Side-chain changes in a minibinder against a DUF2939 domain-containing protein

The starting design is an 86-residue minibinder set against a DUF2939 domain-containing protein from Nitrospirota. All structures and outcomes here come from computer prediction, and none from laboratory measurement.

Target sequence: MIAITLGLWAASAFSAAADQPDEKLEKVPPEEYPIYDRVVEAKFLTSQTKLVIIDRLTVGELRPDLPPPTREFFKEFDFFAGKLQPETVTDFLFKTRRRSRLEARFNFGVRYQFVSDGVLEEPMVFLAPVPAGLTRFDPTRIGVLGFSRVGFNAREDQAIVYVGDFRPDGSGAGFLVLLHRVGHEWKITDTEVLWVAREDE

Starting binder: MKRIKYFYPEAKKAEKEVDDGRDIDLEEAVEIADKYFEKNPDVDSLQIEAGNYKYEFYGRIVLGFYRESGDDENFSLIKIIPIPKN

In silico complex, binder last:
Amino acid sequence: MIAITLGLWAASAFSAAADQPDEKLEKVPPEEYPIYDRVVEAKFLTSQTKLVIIDRLTVGELRPDLPPPTREFFKEFDFFAGKLQPETVTDFLFKTRRRSRLEARFNFGVRYQFVSDGVLEEPMVFLAPVPAGLTRFDPTRIGVLGFSRVGFNAREDQAIVYVGDFRPDGSGAGFLVLLHRVGHEWKITDTEVLWVAREDE
Amino acid sequence: MKRIKYFYPEAKKAEKEVDDGRDIDLEEAVEIADKYFEKNPDVDSLQIEAGNYKYEFYGRIVLGFYRESGDDENFSLIKIIPIPKN
């Protein structure tokens, strides 16, 4: 069996939640998965996508190598031009203080697999191993995606979530995504780009 | 030796839409962006929407997005592309 290691991004994802052991981590509750599904569907999937790779543990740091977010971070940057409710930020900040464990409850219509500590938990049965000699772009594969917990307001008609796309070639980008509920469905209101990265040449 | 370039949300952003809804490739998008930044040196990032493609420029790093035919709402992130200096 060939284990596929997804690069150096995994180490930076642990800086705020270091030393939290094992399966005692809180599991992400069921109501957050519709948010994740919508984000994957709306921001990442194409007709070519065959596999989405997701980090098993939620992230608490929104920008690599920088401290976790605070209320001051959200006030200073005024994300979403006043549309983001303070109550939603409070819930988001509370939930992101510790890492949580994502479960296999995603339902966005494409196969997905988890990574733990930078290593796929299961073999990639639909795809050949990536050849040594490096393919920088594979349009059938997305990830690794690192999600935060989802913050909600009390009415549960607004949500905010972070998603980082940490690619094997060392490139990546991180986003805050604001959503609103219409009936029983979530729709993206707006997206803020927090960071963009590449390797030096 | 990975390096990370950060973009802060308060940065000055601009938007440009290519008329007629035609698609443009990365090379043309880069030309448009280079001319825009020359004329607007205080702008930190630029979004160019052209047909089914959207290009977001953060200095010399481009996020490339694609919208599937028939999807009028969603641009999916497909590429993160470094652009060489001239």

The binder's first strand runs beside target Trp195 and Val196, while its sixth makes backbone hydrogen bonds with target Lys43 and Arg167. Binder Tyr58, Ile61 and Leu63 cover a largely nonpolar patch that includes target Ala173, Phe175, Val193 and Val196. Every change below is made to the binder, starting from the running best.

1. Leu77Phe + Ile78Val alters the sixth strand, where Leu77 rests on target Phe44 and Phe175 and Ile78 bonds through its backbone to target Arg167. The predicted call is better, and both changes are kept. Phe77 additionally reaches target Asp165, Arg167 and Ala173, while Val78 meets target Phe137. The ring probably fills its site more fully, though the two contributions cannot be separated.

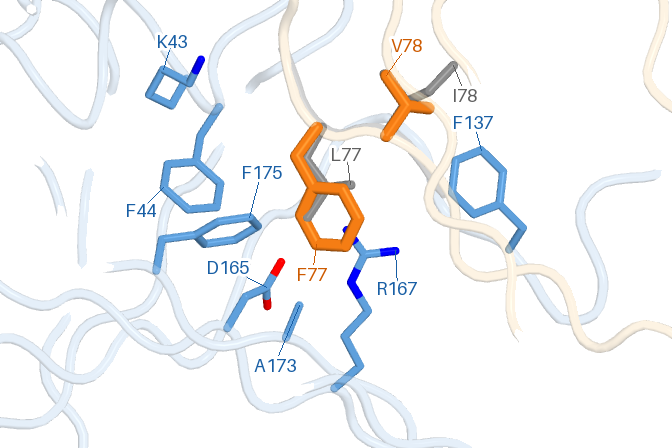
Leu77Phe + Ile78Val near target Phe44, Phe137, Arg167 and Phe175, with old side chains gray, new ones orange and target residues blue. Throughout, dashed lines are the polar contacts of just the one model drawn; the text follows the consensus of the predictions, so the two can differ.

2. Val78Ser replaces the residue lying against target Phe137. It yields a binder predicted to grip the target far less firmly than the running best. The backbone bond to target Arg167 survives, but the Phe137 contact goes. Serine lacks the branched, nonpolar shape of valine and isoleucine, which likely supports both strand and packing.

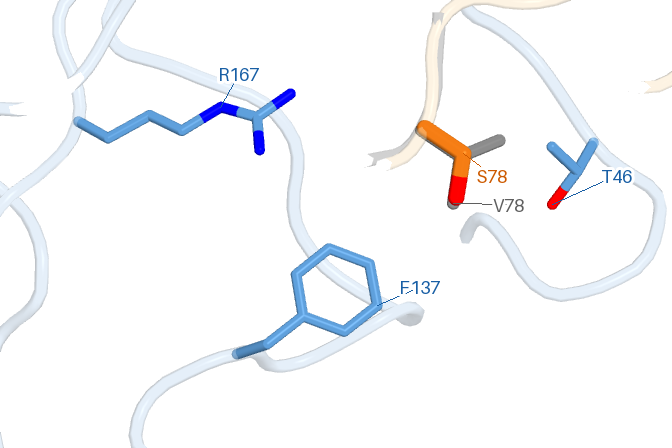
Val78Ser beside target Thr46, Phe137 and Arg167.

3. Through Leu63Tyr, the binder is modified where it touches target Ala173, Phe175, Val193 and Val196, and its predicted affinity falls sharply. No reliable pose emerges. Tyrosine may be too bulky and polar for this patch.

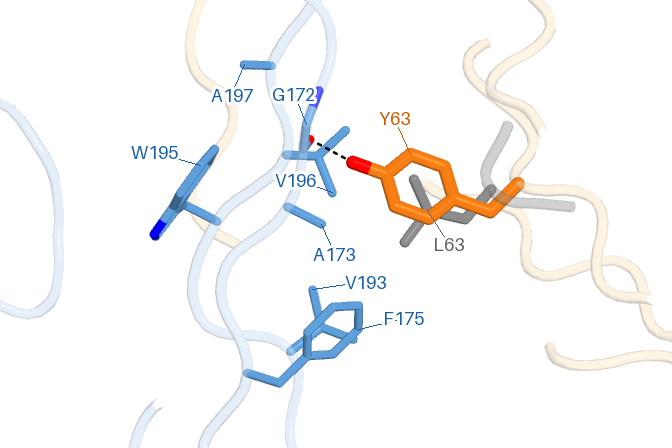
Leu63Tyr among target Ala173, Phe175, Val193 and Val196.

4. Ile4Thr + Lys5Met + Phe77Tyr affects Ile4's contact with target Gly170, Lys5's backbone pairing with target Arg198, and the site around Phe77. The variant shows a large loss in computed affinity. All three new residues merely graze the target. A hydroxyl may fit poorly at position 77, but no single change can be blamed.

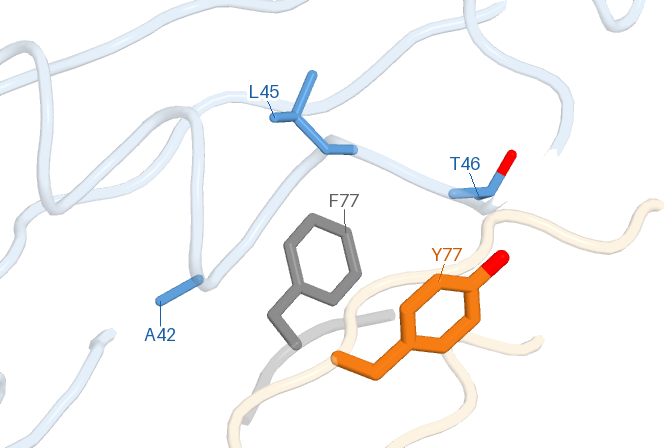
Phe77Tyr near target Ala42, Leu45 and Thr46, with the old binder overlaid on the new pose.

5. When Lys5Phe is introduced at the residue paired with target Arg198, predicted binding is weakened. Phe5 only brushes target Trp195 and Val196, and binder Arg3 loses its backbone bond to target Asp200. The first strand seems to shift, perhaps because flexible, charged lysine suits this polar edge better.

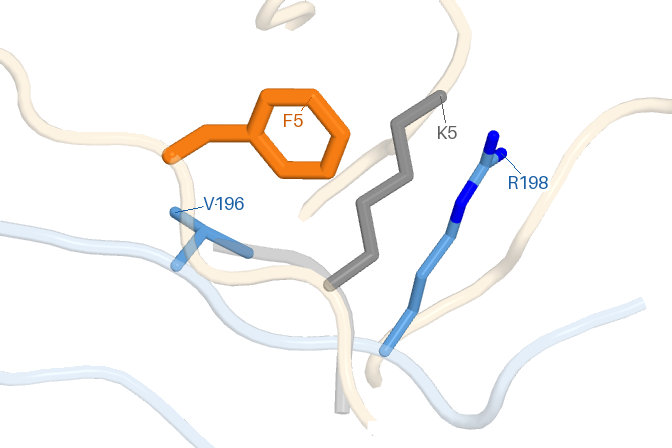
Lys5Phe near target Val196 and Arg198, with the old binder overlaid on the new pose.

6. Tyr6Phe + Leu63Ser + Phe77Tyr alters Tyr6, which lies on target Pro64, Trp195 and Ala197, and the two residues sharing target Ala173 and Phe175. The variant is predicted to lose much of its affinity. It finds no dependable pose. Added polarity at 63 and 77 is a plausible cause, though neither change is isolated.

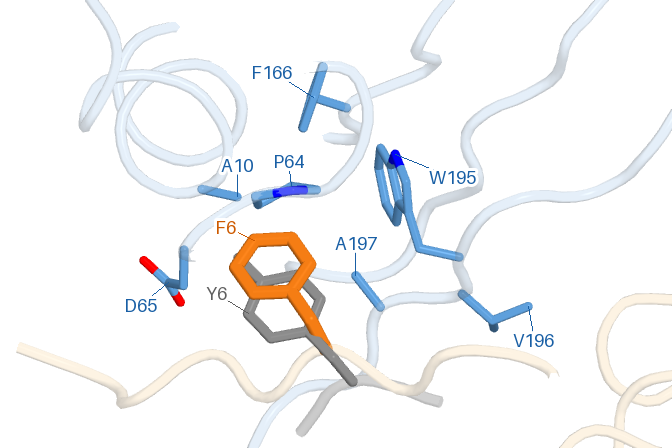
Tyr6Phe near target Pro64, Trp195 and Ala197.

7. Arg60Asp reverses the charge of a loop residue that scarcely reaches target Arg198. The predicted call is better, and the change is carried forward. Asp60 forms a salt bridge with that arginine, so an attractive pair probably replaces a repulsive one.

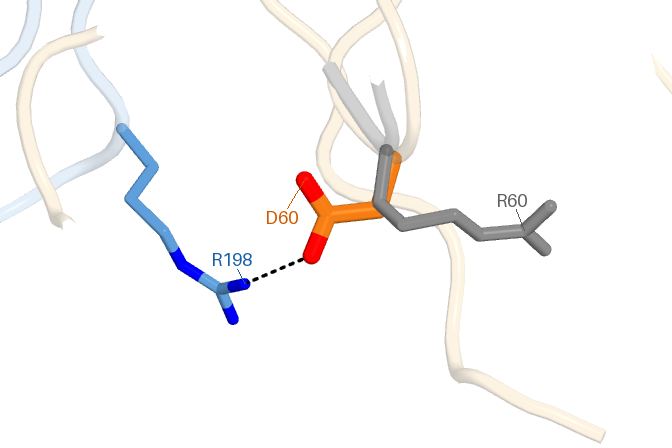
Arg60Asp beside target Arg198.

8. Ile4Thr + Ser76Ala + Pro84Arg replaces Ile4, now on target Trp195 and Ala197; Ser76, which touches target Phe44 and bonds to the Leu45 backbone; and Pro84, which has no lasting partner. This binder is expected to grip more firmly and becomes the running best. Thr4 hydrogen-bonds to the target's Gly170 backbone, Ala76 stays on Phe44, and Arg84 forms a salt bridge with target Glu201. The new polar contacts may account for the gain, and Ile4Thr alone seems unlikely to explain trial 4.

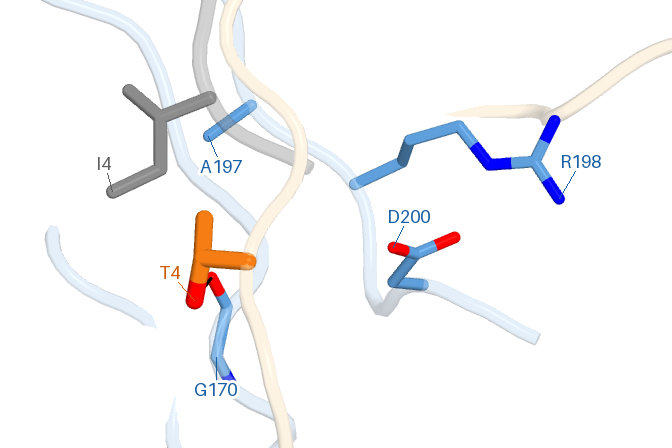
Ile4Thr near target Gly170, Ala197, Arg198 and Asp200, with the old binder overlaid on the new pose.

9. Tyr8Leu + Pro82Tyr modifies two contacts: Tyr8 lies against target Arg63, Leu66 and Trp195 and bonds to the Pro64 backbone, while Pro82 meets target Arg198. Modelled affinity drops steeply. Tyr82 gains a hydrogen bond to Arg198, but Leu8 leaves its site and only skims target Phe77. Losing the ring at 8 is the likelier cause, although Tyr82 may contribute.

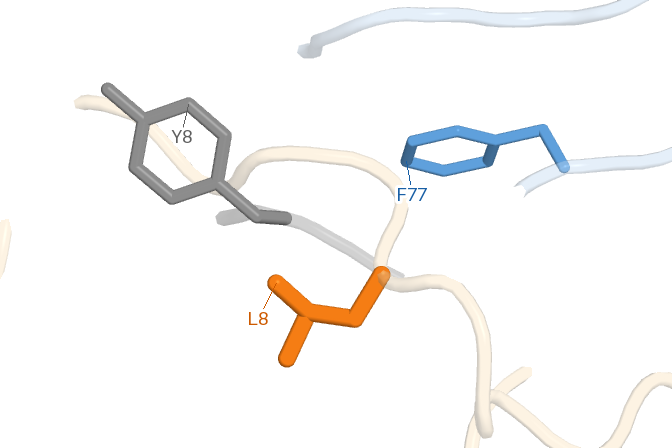
Tyr8Leu near target Phe77, with the old binder overlaid on the new pose.

10. Tyr8Phe + Ala11Lys removes the hydroxyl from that same ring and replaces a loop alanine with no regular target contact. The result is a predicted gain in affinity, and both changes are retained. Phe8 still meets target Arg63, Leu66 and Trp195 without the hydrogen bond, and Lys11 finds no stable partner. The ring appears to matter more than its hydroxyl, but the contacts do not explain the gain.

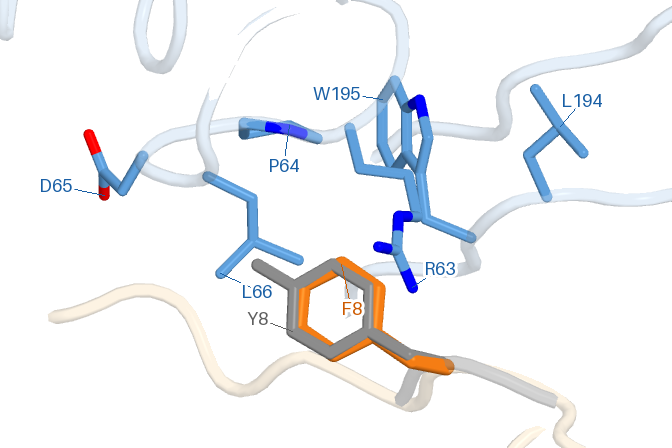
Tyr8Phe among target Arg63, Pro64, Leu66 and Trp195.

11. Phe7Arg + Arg22Lys changes a residue whose backbone pairs with target Val196 and another without a steady partner. When these enter the running best, predicted binding is greatly weakened. No trustworthy pose is found. Phe7Arg, the more drastic change, may disturb the strand pairing, but it is not tested alone.

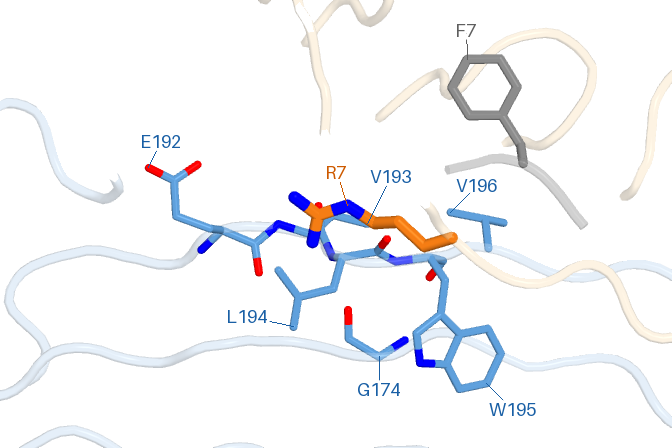
Phe7Arg near target Val193, Trp195 and Val196, with the variant overlaid on the earlier pose.

12. Arg3Lys + Lys79Glu alters Arg3, backbone-bonded to target Asp200, and Lys79, in faint contact with target Arg167. The variant roughly keeps its predicted affinity and is not adopted. Lys3 preserves the bond, as a main-chain interaction readily allows, and Glu79 settles against target Phe137 without evident benefit.

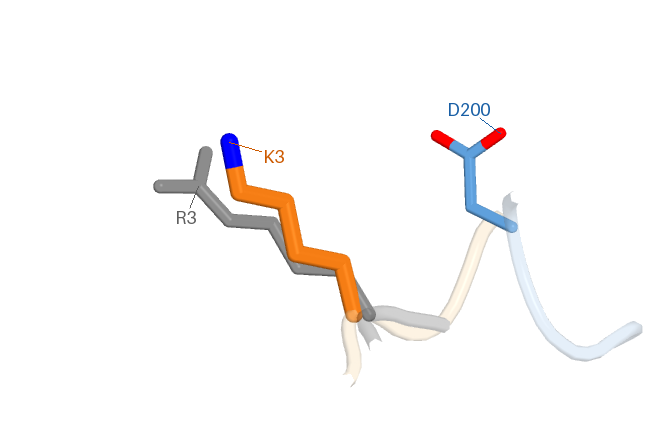
Arg3Lys beside target Asp200.

13. Tyr6Pro replaces the ring lying on target Pro64, Trp195 and Ala197. The predicted call is no real difference, so Tyr6 stays. Proline touches the same three residues while the binder's N-terminal contacts rearrange, suggesting that a compact nonpolar side chain suffices here.

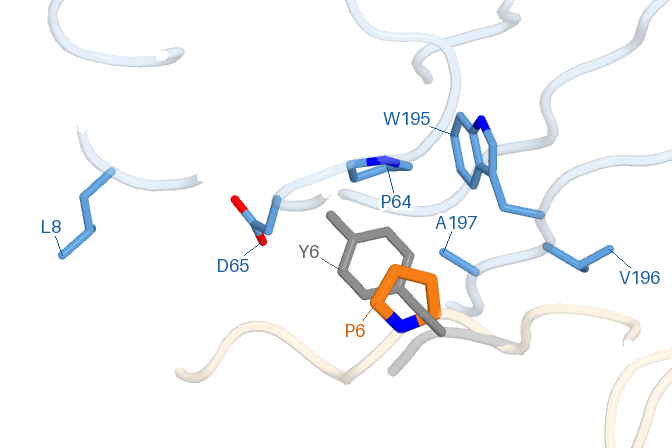
Tyr6Pro near target Pro64, Trp195 and Ala197.

14. Glu10Tyr + Tyr58Phe changes Glu10, which hardly meets target Phe77, and Tyr58, which covers target Val193 and Val196. It yields a binder expected to hold the target far less firmly. The model gives no convincing pose, leaving it unclear whether the added ring or the missing hydroxyl is responsible.

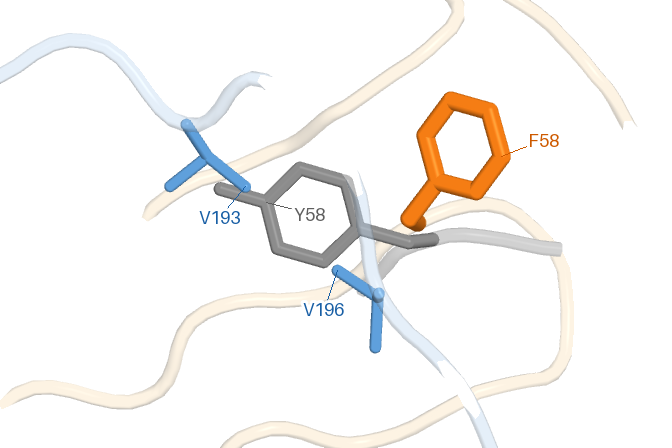
Tyr58Phe near target Val193 and Val196, with the variant overlaid on the earlier pose.

15. Ile61Leu + Leu63Tyr modifies the fifth strand, where Ile61 meets target Val196, Ala197 and Arg198, and Leu63 meets target Ala173, Phe175 and Val196. Computed affinity falls a long way. Leu61 loses Ala197, and Tyr63 retains only Phe175. As in trial 3, tyrosine probably fits this patch poorly.

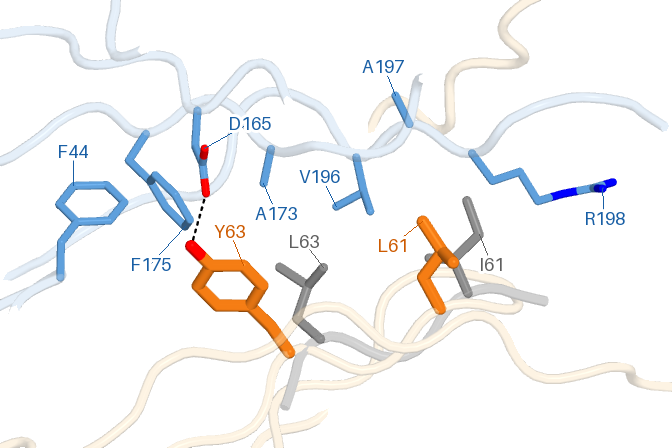
Ile61Leu + Leu63Tyr near target Ala173, Phe175, Val196 and Arg198.

16. Ile61Leu alone swaps the residue on target Val196, Ala197 and Arg198 for its isomer. The variant shows a loss in predicted affinity. Leucine keeps all three partners, although binder Lys2 loses a salt bridge to target Glu199. Isoleucine's branching may suit the strand better, a difference the local contacts do not reveal.

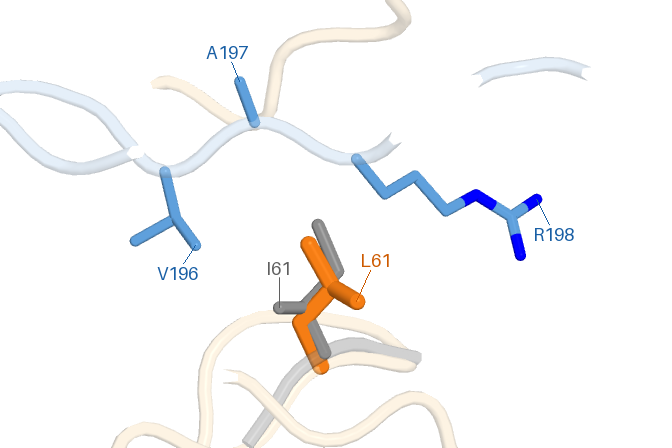
Ile61Leu beside target Val196, Ala197 and Arg198.

The best design overall is that of trial 10, carrying Ile4Thr + Tyr8Phe + Ala11Lys + Arg60Asp + Ser76Ala + Leu77Phe + Ile78Val + Pro84Arg. It is predicted to bind far better than the start, with a confidently modelled interface.

Final binder: MKRTKYFFPEKKKAEKEVDDGRDIDLEEAVEIADKYFEKNPDVDSLQIEAGNYKYEFYGDIVLGFYRESGDDENFAFVKIIPIRKN

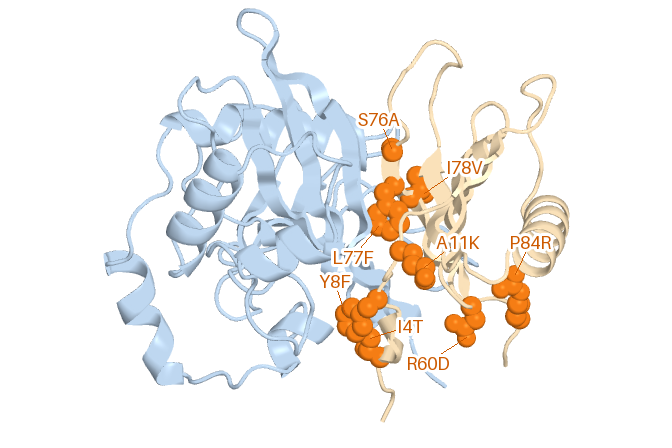
The final complex, with the target pale blue, the binder pale orange and side chains that differ from the start as orange spheres.

The predictions favor a binder that pairs its backbone with target Lys43, Arg167, Val196, Arg198 and Asp200 and covers the nearby nonpolar surface closely. On the binder, that means phenylalanine at 77 against target Phe44 and Phe175, leucine at 63, isoleucine at 61, and a branched nonpolar residue at 78. They also favor an aromatic ring at 8 beside target Trp195, aspartate at 60 facing target Arg198, and retention of Lys5, Phe7 and Tyr58. Binder positions 3, 6 and 79 appear more tolerant. The clearest changes to avoid are tyrosine at 63, serine at 78, phenylalanine at 5 and leucine at 61. Tyrosine at 77 and leucine at 8 are also suspect, though they appear only alongside other changes.